The binder covers a surface of a nitroreductase domain-containing protein that combines a partly hydrophobic helical patch with two loops, all dotted with arginines and lysines.

Target sequence: MDFALFRDILQTRRSIREFTQEPVSISDIEDLIDCARYAPSDTNSQTWEFIVVMNADKIKQIEDFTWASLHEIAARATEQGKDREAKLLVKSFGPYATAFSGAPALIVVLSTPYTSKFRERIFDPISFVTPEIWEEEGLKSSCLAAQNLMLAAHAKGLATCPMTGPVLLAEDKLREFLDIPADRGVNMVIALGHPAISPKPVPRKDVSEILRIVE

Starting minibinder, 68 residues: NEFTEEKVDRMEEIVKDYYENYYSADTVKNVKDAIDQIREILAAKGITGFDEKEFDSMGMLVELHVAD

Backbone model:
């Protein structure tokens, strides 16, 4: 195994928000999902599902209802005396949160309900933790799959951007539009395409800032 | 003095120019460093008309450019 090559893949992956017009093939998408499904998960529960949107009109509709929600939020902010913030939301955050519209494909990452025999037979019957903890367990696993997907895309010369803004702004509309079951968590939207830019490096905290060894 | 859409467009132009032509992860560790550099660049060019809230807003725009 060549660790230096693998490290380079990990360290050079960037969120890319501008894409060429080159389409993404279904074969490439299948390869990405084939990598994503090898992520670890609690008790091998594999609490992930993926909805891929490749139709430009459907991607535009997702953008449109995301903008509609954003405008409603901006109006509420203005009514509360936050006029400056409302302008920044519309003029700056809106284009950022809807940058997925320029991608030839969107991957909606879902978390599915986590369960296990231990949860069913032990933890739930004694009320050891709240249901939110189990939702978090499912979410953790789906995030690991999403990261595998984005790294695999990068290794194939594709580009991605993980976006939680469309979920924050328009989750209910997104669920309705894609017929997402109520027991699925909507984790993030990943914009996928061929990169049109090469972003500048961003600062990373030193290892010493984020590591404590207990000996 | 008035926080208009034209003013936001101007701030976005300033931040985009900053990101493209001056920004370096070697010298900028956080948003405050970026705001400080933007102040210096504008001062050197004789560009005025931005108050402290507008510089703070430019910091928010820098966050969008460096988001990963």
């Amino acid at each position: 195994m060549d660790f230096a090559l693998f490290r380079d893949i990990l360290q050079t992956r960037r969120s890319i928000r501008e894409f060429t017009q080159e389409p993404v093939s279904i074969s490439d998408i299948e390869d990405l999902i084939d990598c994503a499904r090898y992520a670890p998960s609690d008790t091998n529960s594999q609490t992930w599902e993926f909805i891929v949107v490749m139709n430009a009109d459907k991607i535009k509709q997702i953008e449109d209802f995301t903008w509609a929600s954003l405008h409603e939020i901006a109006a509420r902010a203005t009514e509360q005396g936050k006029d400056r913030e409302a302008k920044l939301l519309v003029k700056s955050f809106g284009p950022y949160a809807t940058a997925f519209s320029g991608a030839p494909a969107l991957i909606v990452v879902l978390s599915t309900p986590y369960t296990s025999k231990f949860r069913e037979r032990i933890f739930d019957p004694i009320s050891f933790v709240t249901p939110e903890i189990w939702e978090e367990e499912g979410l953790k696993s789906s995030c690991l799959a999403a990261q595998n997907l984005m790294l695999a895309a990068h290794a194939k010369g594709l580009a991605t951007c993980p976006m939680t803004g469309p979920v924050l702004l328009a989750e209910d509309k997104l669920r309705e539009f894609l017929d997402i079951p109520a027991d699925r968590g909507v984790n993030m939207v990943i914009a996928l395409g061929h990169p049109a830019i090469s972003p500048k490096p961003v600062p990373r905290k030193d290892v010493s800032e984020i590591l404590r060894i207990v000996e | 003095n008035e926080f208009t859409e034209e003013k936001v467009d101007r701030m976005e132009e300033i931040v985009k120019d900053y990101y493209e032509n001056y920004y370096s992860a070697d010298t900028v560790k956080n948003v405050k460093d970026a705001i400080d550099q933007i102040r210096e660049i504008l001062a050197a060019k004789g560009i005025t008309g931005f108050d402290e809230k507008e510089f703070d807003s430019m910091g928010m725009l820098v966050e969008l450019h460096v988001a990963d």

All structures here are computer models, and every effect on binding is a prediction drawn from them, not a measurement.

The target's helical patch runs from Arg84 to Tyr96 and meets the binder's first and third helices. One target loop, Lys200 to Arg204, lies beside the end of the binder's first helix and the loop after it. The other, Arg13 to Arg17, meets the binder's C-terminal tail. Each variant is made from the working design, meaning the best so far, beginning with the starting sequence.

Problem: Assuming a design with Asp9 to Glu and Asp68 to Tyr were built, would it beat the working design at binding the target?

Solution: Probably not; it is predicted to fall short. Binder Asp9 forms a salt bridge with target Lys91, while Asp68, at the tip of the tail, pairs with target Arg13, Arg14 and Arg204 and hydrogen-bonds to Ser15. The variant cannot be placed reliably, so its contacts are unknown. Glutamate keeps its charge, which makes the bulky, neutral tyrosine the likelier culprit, though the edits are not separated.

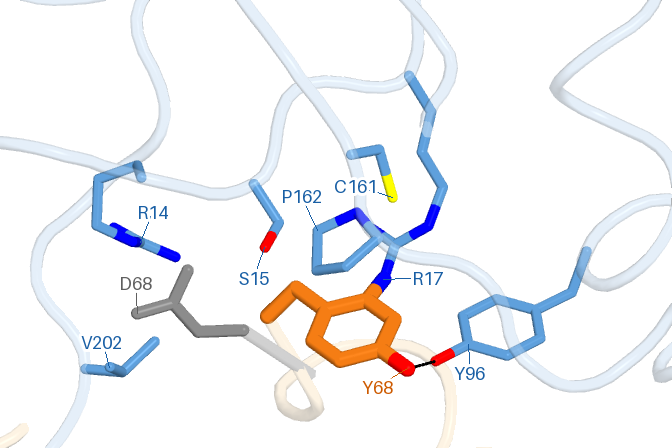
Asp68 to Tyr, with the old side chain gray, the new one orange, and target Arg14, Ser15, Arg17, Tyr96, Cys161, Pro162 and Val202 blue. In every panel, a dashed line is a polar contact in that particular model; some don't hold up in repeat predictions, and the text doesn't count them.

Problem: Does combining Lys29 to Gln, Arg39 to Lys, Lys53 to Glu and Ala67 to Asp hurt binding?

Solution: No, predicted binding is essentially unchanged. Binder Glu53 adds a salt bridge to target Arg84, and binder Asp67 adds one to target Arg17 plus a hydrogen bond to Tyr96. These gains may be offset, since Glu53 lies near the like charge of target Glu85 and binder Tyr23 loses its hydrogen bond to target Pro201. Binder positions 29 and 39 make little or no contact. The working design stays.

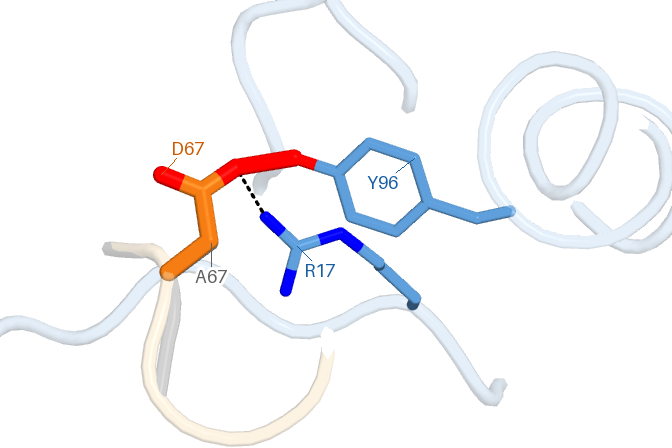
Ala67 to Asp, beside target Arg17 and Tyr96.

Problem: Should the combination of Glu20 to Arg, Tyr23 to Gln, Ala25 to Tyr and Asp68 to Ser be avoided?

Solution: Yes, predicted binding drops. In the working design, the first three positions lie along target Lys200 to Pro203; the variant has no dependable placement. Serine is small but uncharged, so losing the acid among the target's arginines is a plausible cause, although the other edits may share the blame.

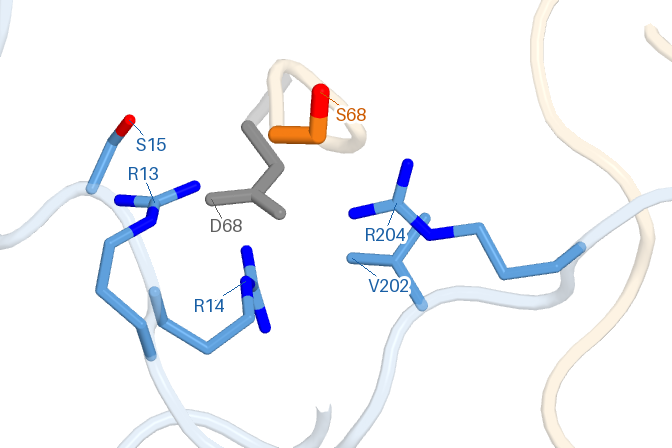
Asp68 to Ser, with target Arg13, Arg14, Ser15, Val202 and Arg204.

Problem: Does Ala25 to Tyr alone leave binding intact?

Solution: Yes, it is predicted to be essentially untouched. The loop alanine rests against target Pro201, Val202 and Pro203, whereas tyrosine keeps only Pro201. Binder Tyr19 also loses its packing and one hydrogen bond with target Lys200. This edge of the interface appears forgiving, but the edit is not kept.

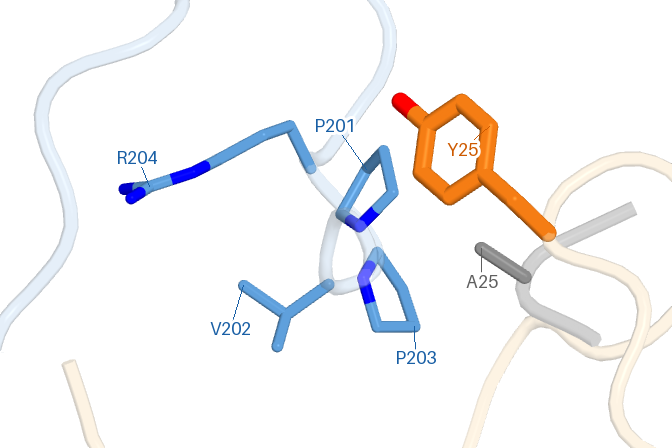
Ala25 to Tyr, alongside target Pro201, Val202, Pro203 and Arg204.

Problem: If a design with Tyr19 to Phe and Asp51 to Pro were built, would it outdo the working design?

Solution: Probably not; weaker binding is expected. Phenylalanine lacks the hydroxyl that binder Tyr19 offers to the backbone of target Lys200. Binder Asp51 only grazes target Arg84, but proline could constrain the loop leading into the third helix. With no trustworthy model of the bound variant, neither explanation is established.

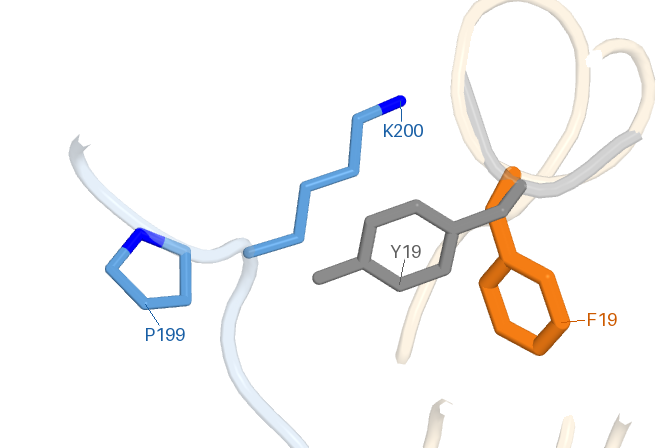
Tyr19 to Phe near target Pro199 and Lys200, with the variant overlaid on the earlier design's pose.

Problem: Does Glu12 to Asn hurt binding?

Solution: No, it helps, and the predicted gain is large. On the first helix, Glu12 hydrogen-bonds to target Ser92. Asparagine keeps that bond and adds one to the backbone of target Lys91. Its shorter side chain can donate a hydrogen bond as well as accept one, which probably suits this spot. The gain comes despite lost packing between binder Ala25 and target Pro203, and between binder Leu64 and target Phe93. This becomes the working design.

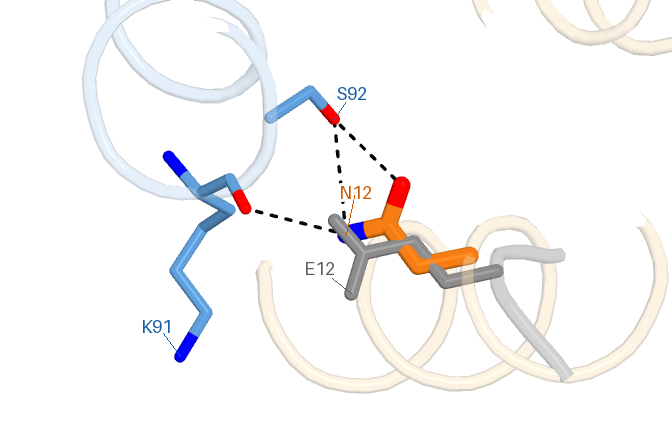
Glu12 to Asn, with target Lys91 and Ser92.

Problem: Should Glu54 to Asp with Leu61 to Ile be avoided?

Solution: No, the pair boosts predicted binding. Both sit on the third helix. Glu54 hardly reaches target Arg84, while the shorter aspartate forms a salt bridge with it, suggesting that placement of the charge matters. Ile61, like the leucine, makes only glancing contact. Binder Leu64 regains target Phe93, though binder Phe3 loses a backbone hydrogen bond to target Lys87. Both edits carry forward, with their separate contributions unknown.

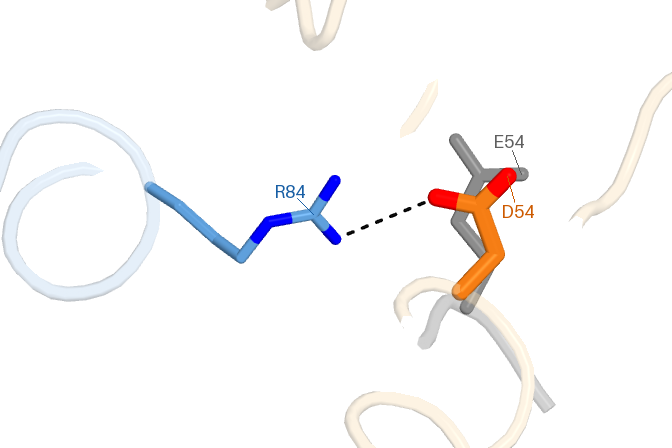
Glu54 to Asp, beside target Arg84.

Problem: Do Lys53 to Phe, Asp54 to Ala, Leu64 to Val and Ala67 to Gly together leave binding intact?

Solution: No, they severely impair predicted binding, and no reliable bound arrangement emerges. Binder Lys53 and Asp54 ordinarily engage target Arg84, and alanine cannot keep the salt bridge. Binder Leu64 nestles against target Ser92, Phe93 and Tyr96, and Ala67 also touches Tyr96, so trimming both probably loosens that packing. No single edit can be blamed.

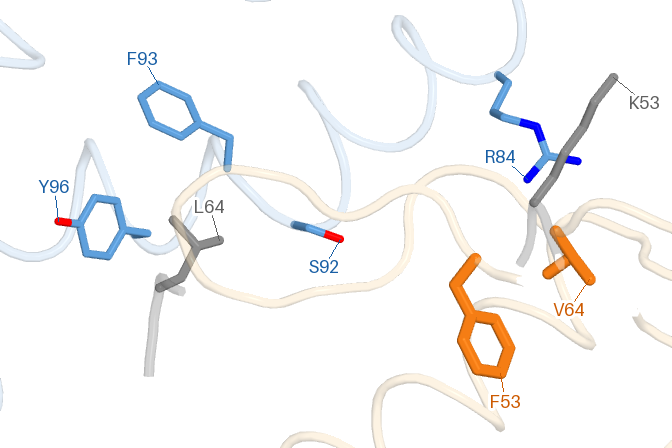
Leu64 to Val and Lys53 to Phe, overlaid on the earlier design's pose, with target Arg84, Ser92, Phe93 and Tyr96.

Problem: Would a design built with Ala25 to Leu and Ala67 to Trp bind better than the working design?

Solution: Probably not; it is expected to fall short. Leu25 adds contact with target Pro203. Trp67 also lies against Pro203, giving up alanine's packing with target Tyr96 and its backbone hydrogen bond to target Arg17. Next door, binder Asp68 gains a salt bridge to Arg17 but loses those to target Arg13 and Arg14. The large ring seems to displace the tail.

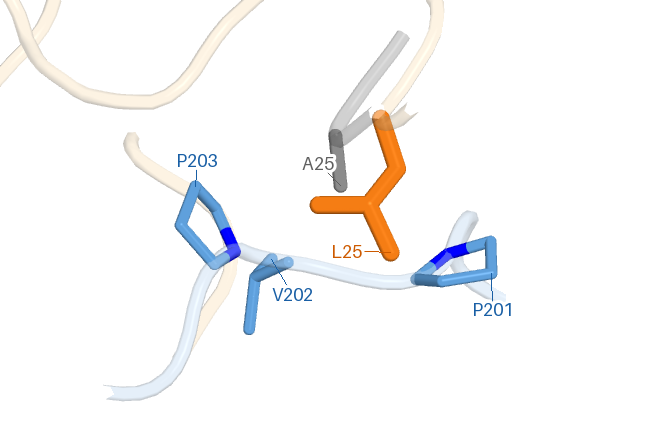
Ala25 to Leu, with target Pro201, Val202 and Pro203.

Problem: Does Ala67 to Ile alone hurt binding?

Solution: Yes, it hurts predicted binding. Isoleucine likewise leaves target Arg17 and Tyr96 for Pro203, and binder Asp68 loses its salt bridge to target Arg13 and its packing against Arg14. New contacts from binder Ile61 and His65 to the helical patch do not compensate. This isolated edit suggests that hydrophobic bulk fits poorly where alanine sits.

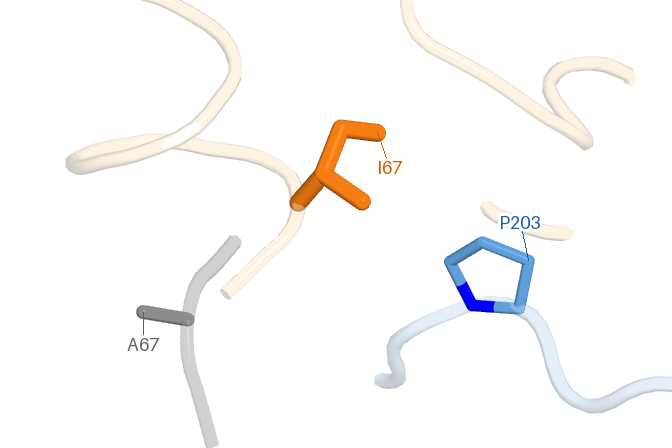
Ala67 to Ile near target Pro203, with the old binder overlaid on the new pose.

Problem: Should the set Tyr19 to Phe, Glu52 to Asp, Lys53 to Glu and Val66 to Leu be avoided?

Solution: No, it boosts predicted binding. Glu53 keeps lysine's contacts with target Arg84 and adds a salt bridge, while binder Ile61 settles against target Leu88. Phe19 and Leu66 now only brush the target's Lys200 loop, and Asp52 makes no lasting contact. The charge reversal is an attractive explanation, but it is not isolated, and an earlier design containing it comes out even. All four edits enter the working design.

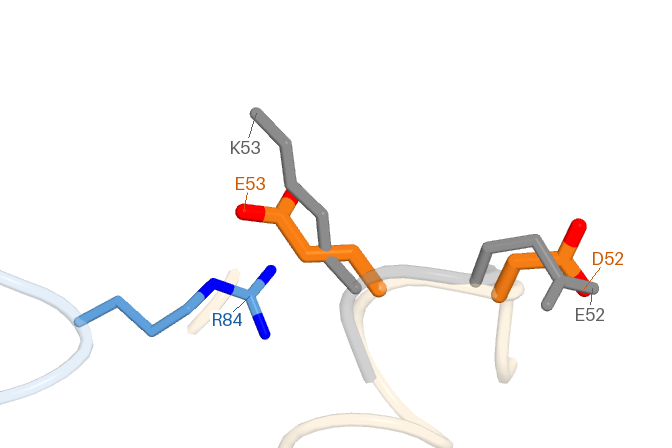
Lys53 to Glu and Glu52 to Asp, with target Arg84.

Problem: Does Glu20 to Ser leave binding intact?

Solution: Yes, predicted binding is essentially untouched. Glu20, late in the first helix, scarcely meets target Lys200. Serine hydrogen-bonds to it through the binder's backbone, which requires no particular side chain and brings no evident gain. The edit is not kept.

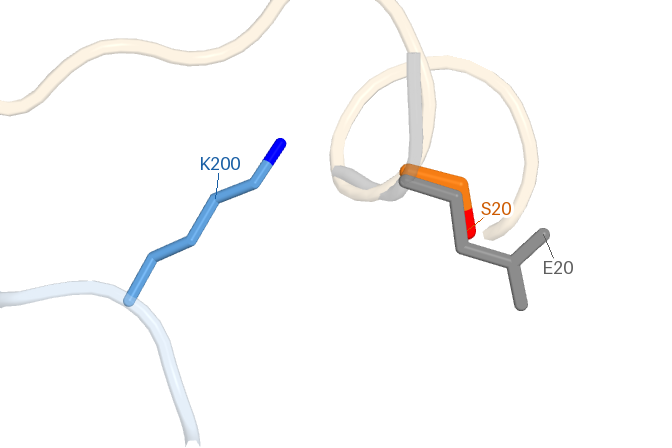
Glu20 to Ser, beside target Lys200.

Problem: Assuming a design with Glu20 to Arg and Asn30 to Thr were built, would it beat the working design?

Solution: Probably not; they are predicted to be even. Arg20 makes the same backbone hydrogen bond to target Lys200, and binder loop position 30 has no steady contact either way. Tolerance of a reversed charge suggests that the side chain at 20 matters little. The working design stands.

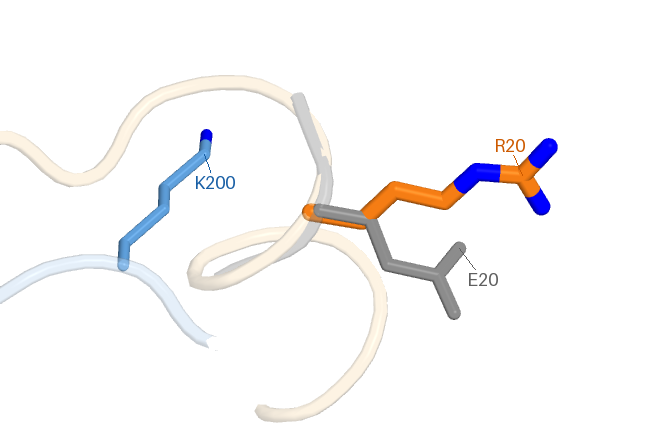
Glu20 to Arg, beside target Lys200.

Problem: Do Tyr23 to Lys, Glu53 to Gln, Ile61 to Ser and Ala67 to Leu together hurt binding?

Solution: Yes, predicted binding falls sharply. Lys23 abandons tyrosine's contacts with target Lys200 and Pro201. Gln53 hydrogen-bonds to target Arg84 but cannot form the salt bridge, and Ser61 loses the packing against target Leu88. Leu67 touches target Arg17 and Tyr96, while binder Asp68 trades packing with target Arg14 for a backbone hydrogen bond to Arg17. Losses across the interface probably add up.

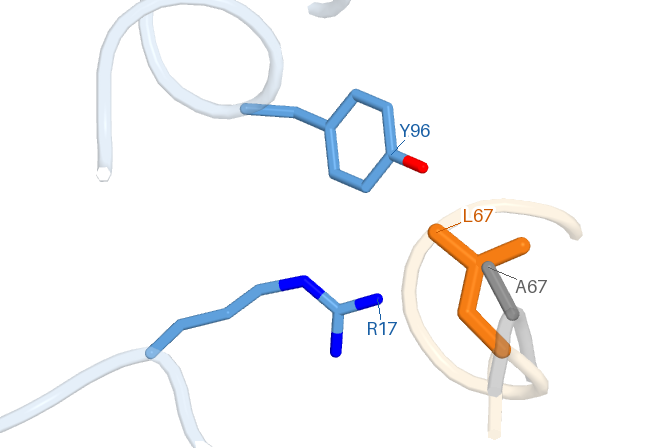
Ala67 to Leu, with target Arg17 and Tyr96.

Problem: Should the combination of Glu5 to Asp, Glu20 to Asp, Lys29 to Gln and Ala67 to Asp be avoided?

Solution: Not necessarily; it is predicted to be neutral. Asp5 gains a salt bridge to target Lys87, Asp20 makes the backbone bond to target Lys200, and Gln29 stays peripheral. Asp67 again pairs with target Arg17 and hydrogen-bonds to Tyr96. However, binder Val8 loses target Leu88, and binder Asp68 loses packing with target Arg14 and one hydrogen bond to Ser15. Gains and losses may cancel, and the edits are not kept.

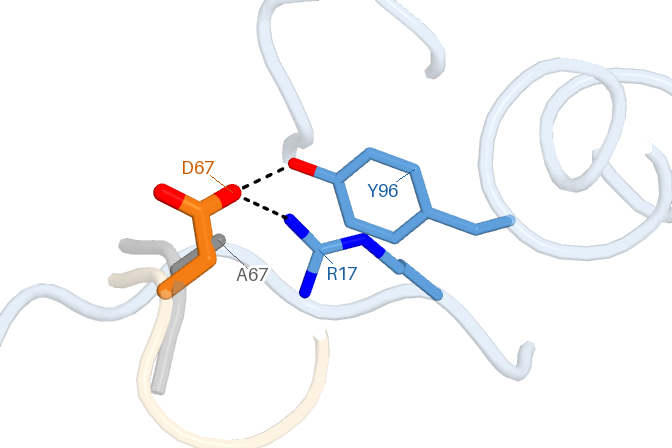
Ala67 to Asp, with target Arg17 and Tyr96.

The best design overall carries Glu12 to Asn, Tyr19 to Phe, Glu52 to Asp, Lys53 to Glu, Glu54 to Asp, Leu61 to Ile and Val66 to Leu. It is predicted to bind far better than the start, and its interface is modelled with confidence.

Final sequence: NEFTEEKVDRMNEIVKDYFENYYSADTVKNVKDAIDQIREILAAKGITGFDDEDFDSMGMIVELHLAD

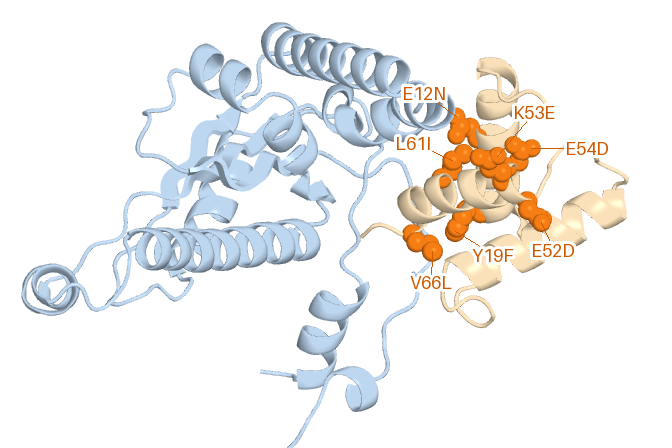
The whole final complex, with the target pale blue, the binder pale orange, and side chains that differ from the start as orange spheres.

Against this target, the predictions favor well-placed acids around a hydrophobic center. Binder Asp68 meets target Arg13, Arg14 and Arg204, binder Glu53 and Asp54 share target Arg84, and binder Asp9 pairs with target Lys91. Nonpolar side chains at binder positions 3, 8, 60 and 61 surround target Leu88, while binder Leu64 covers target Phe93 and Tyr96 and binder Tyr23 lies along target Lys200. The clearest single preference is asparagine at position 12, hydrogen-bonding to target Ser92 and the Lys91 backbone.

The predictions also favor a compact residue at binder position 67, either alanine or, in the combinations tried, aspartate. Position 20 is permissive, and extra salt bridges do not automatically help. What they argue against is a bulky hydrophobic residue at 67 and, judging from combined edits, removing the charge at 68 or stripping the acids and packing from the third helix.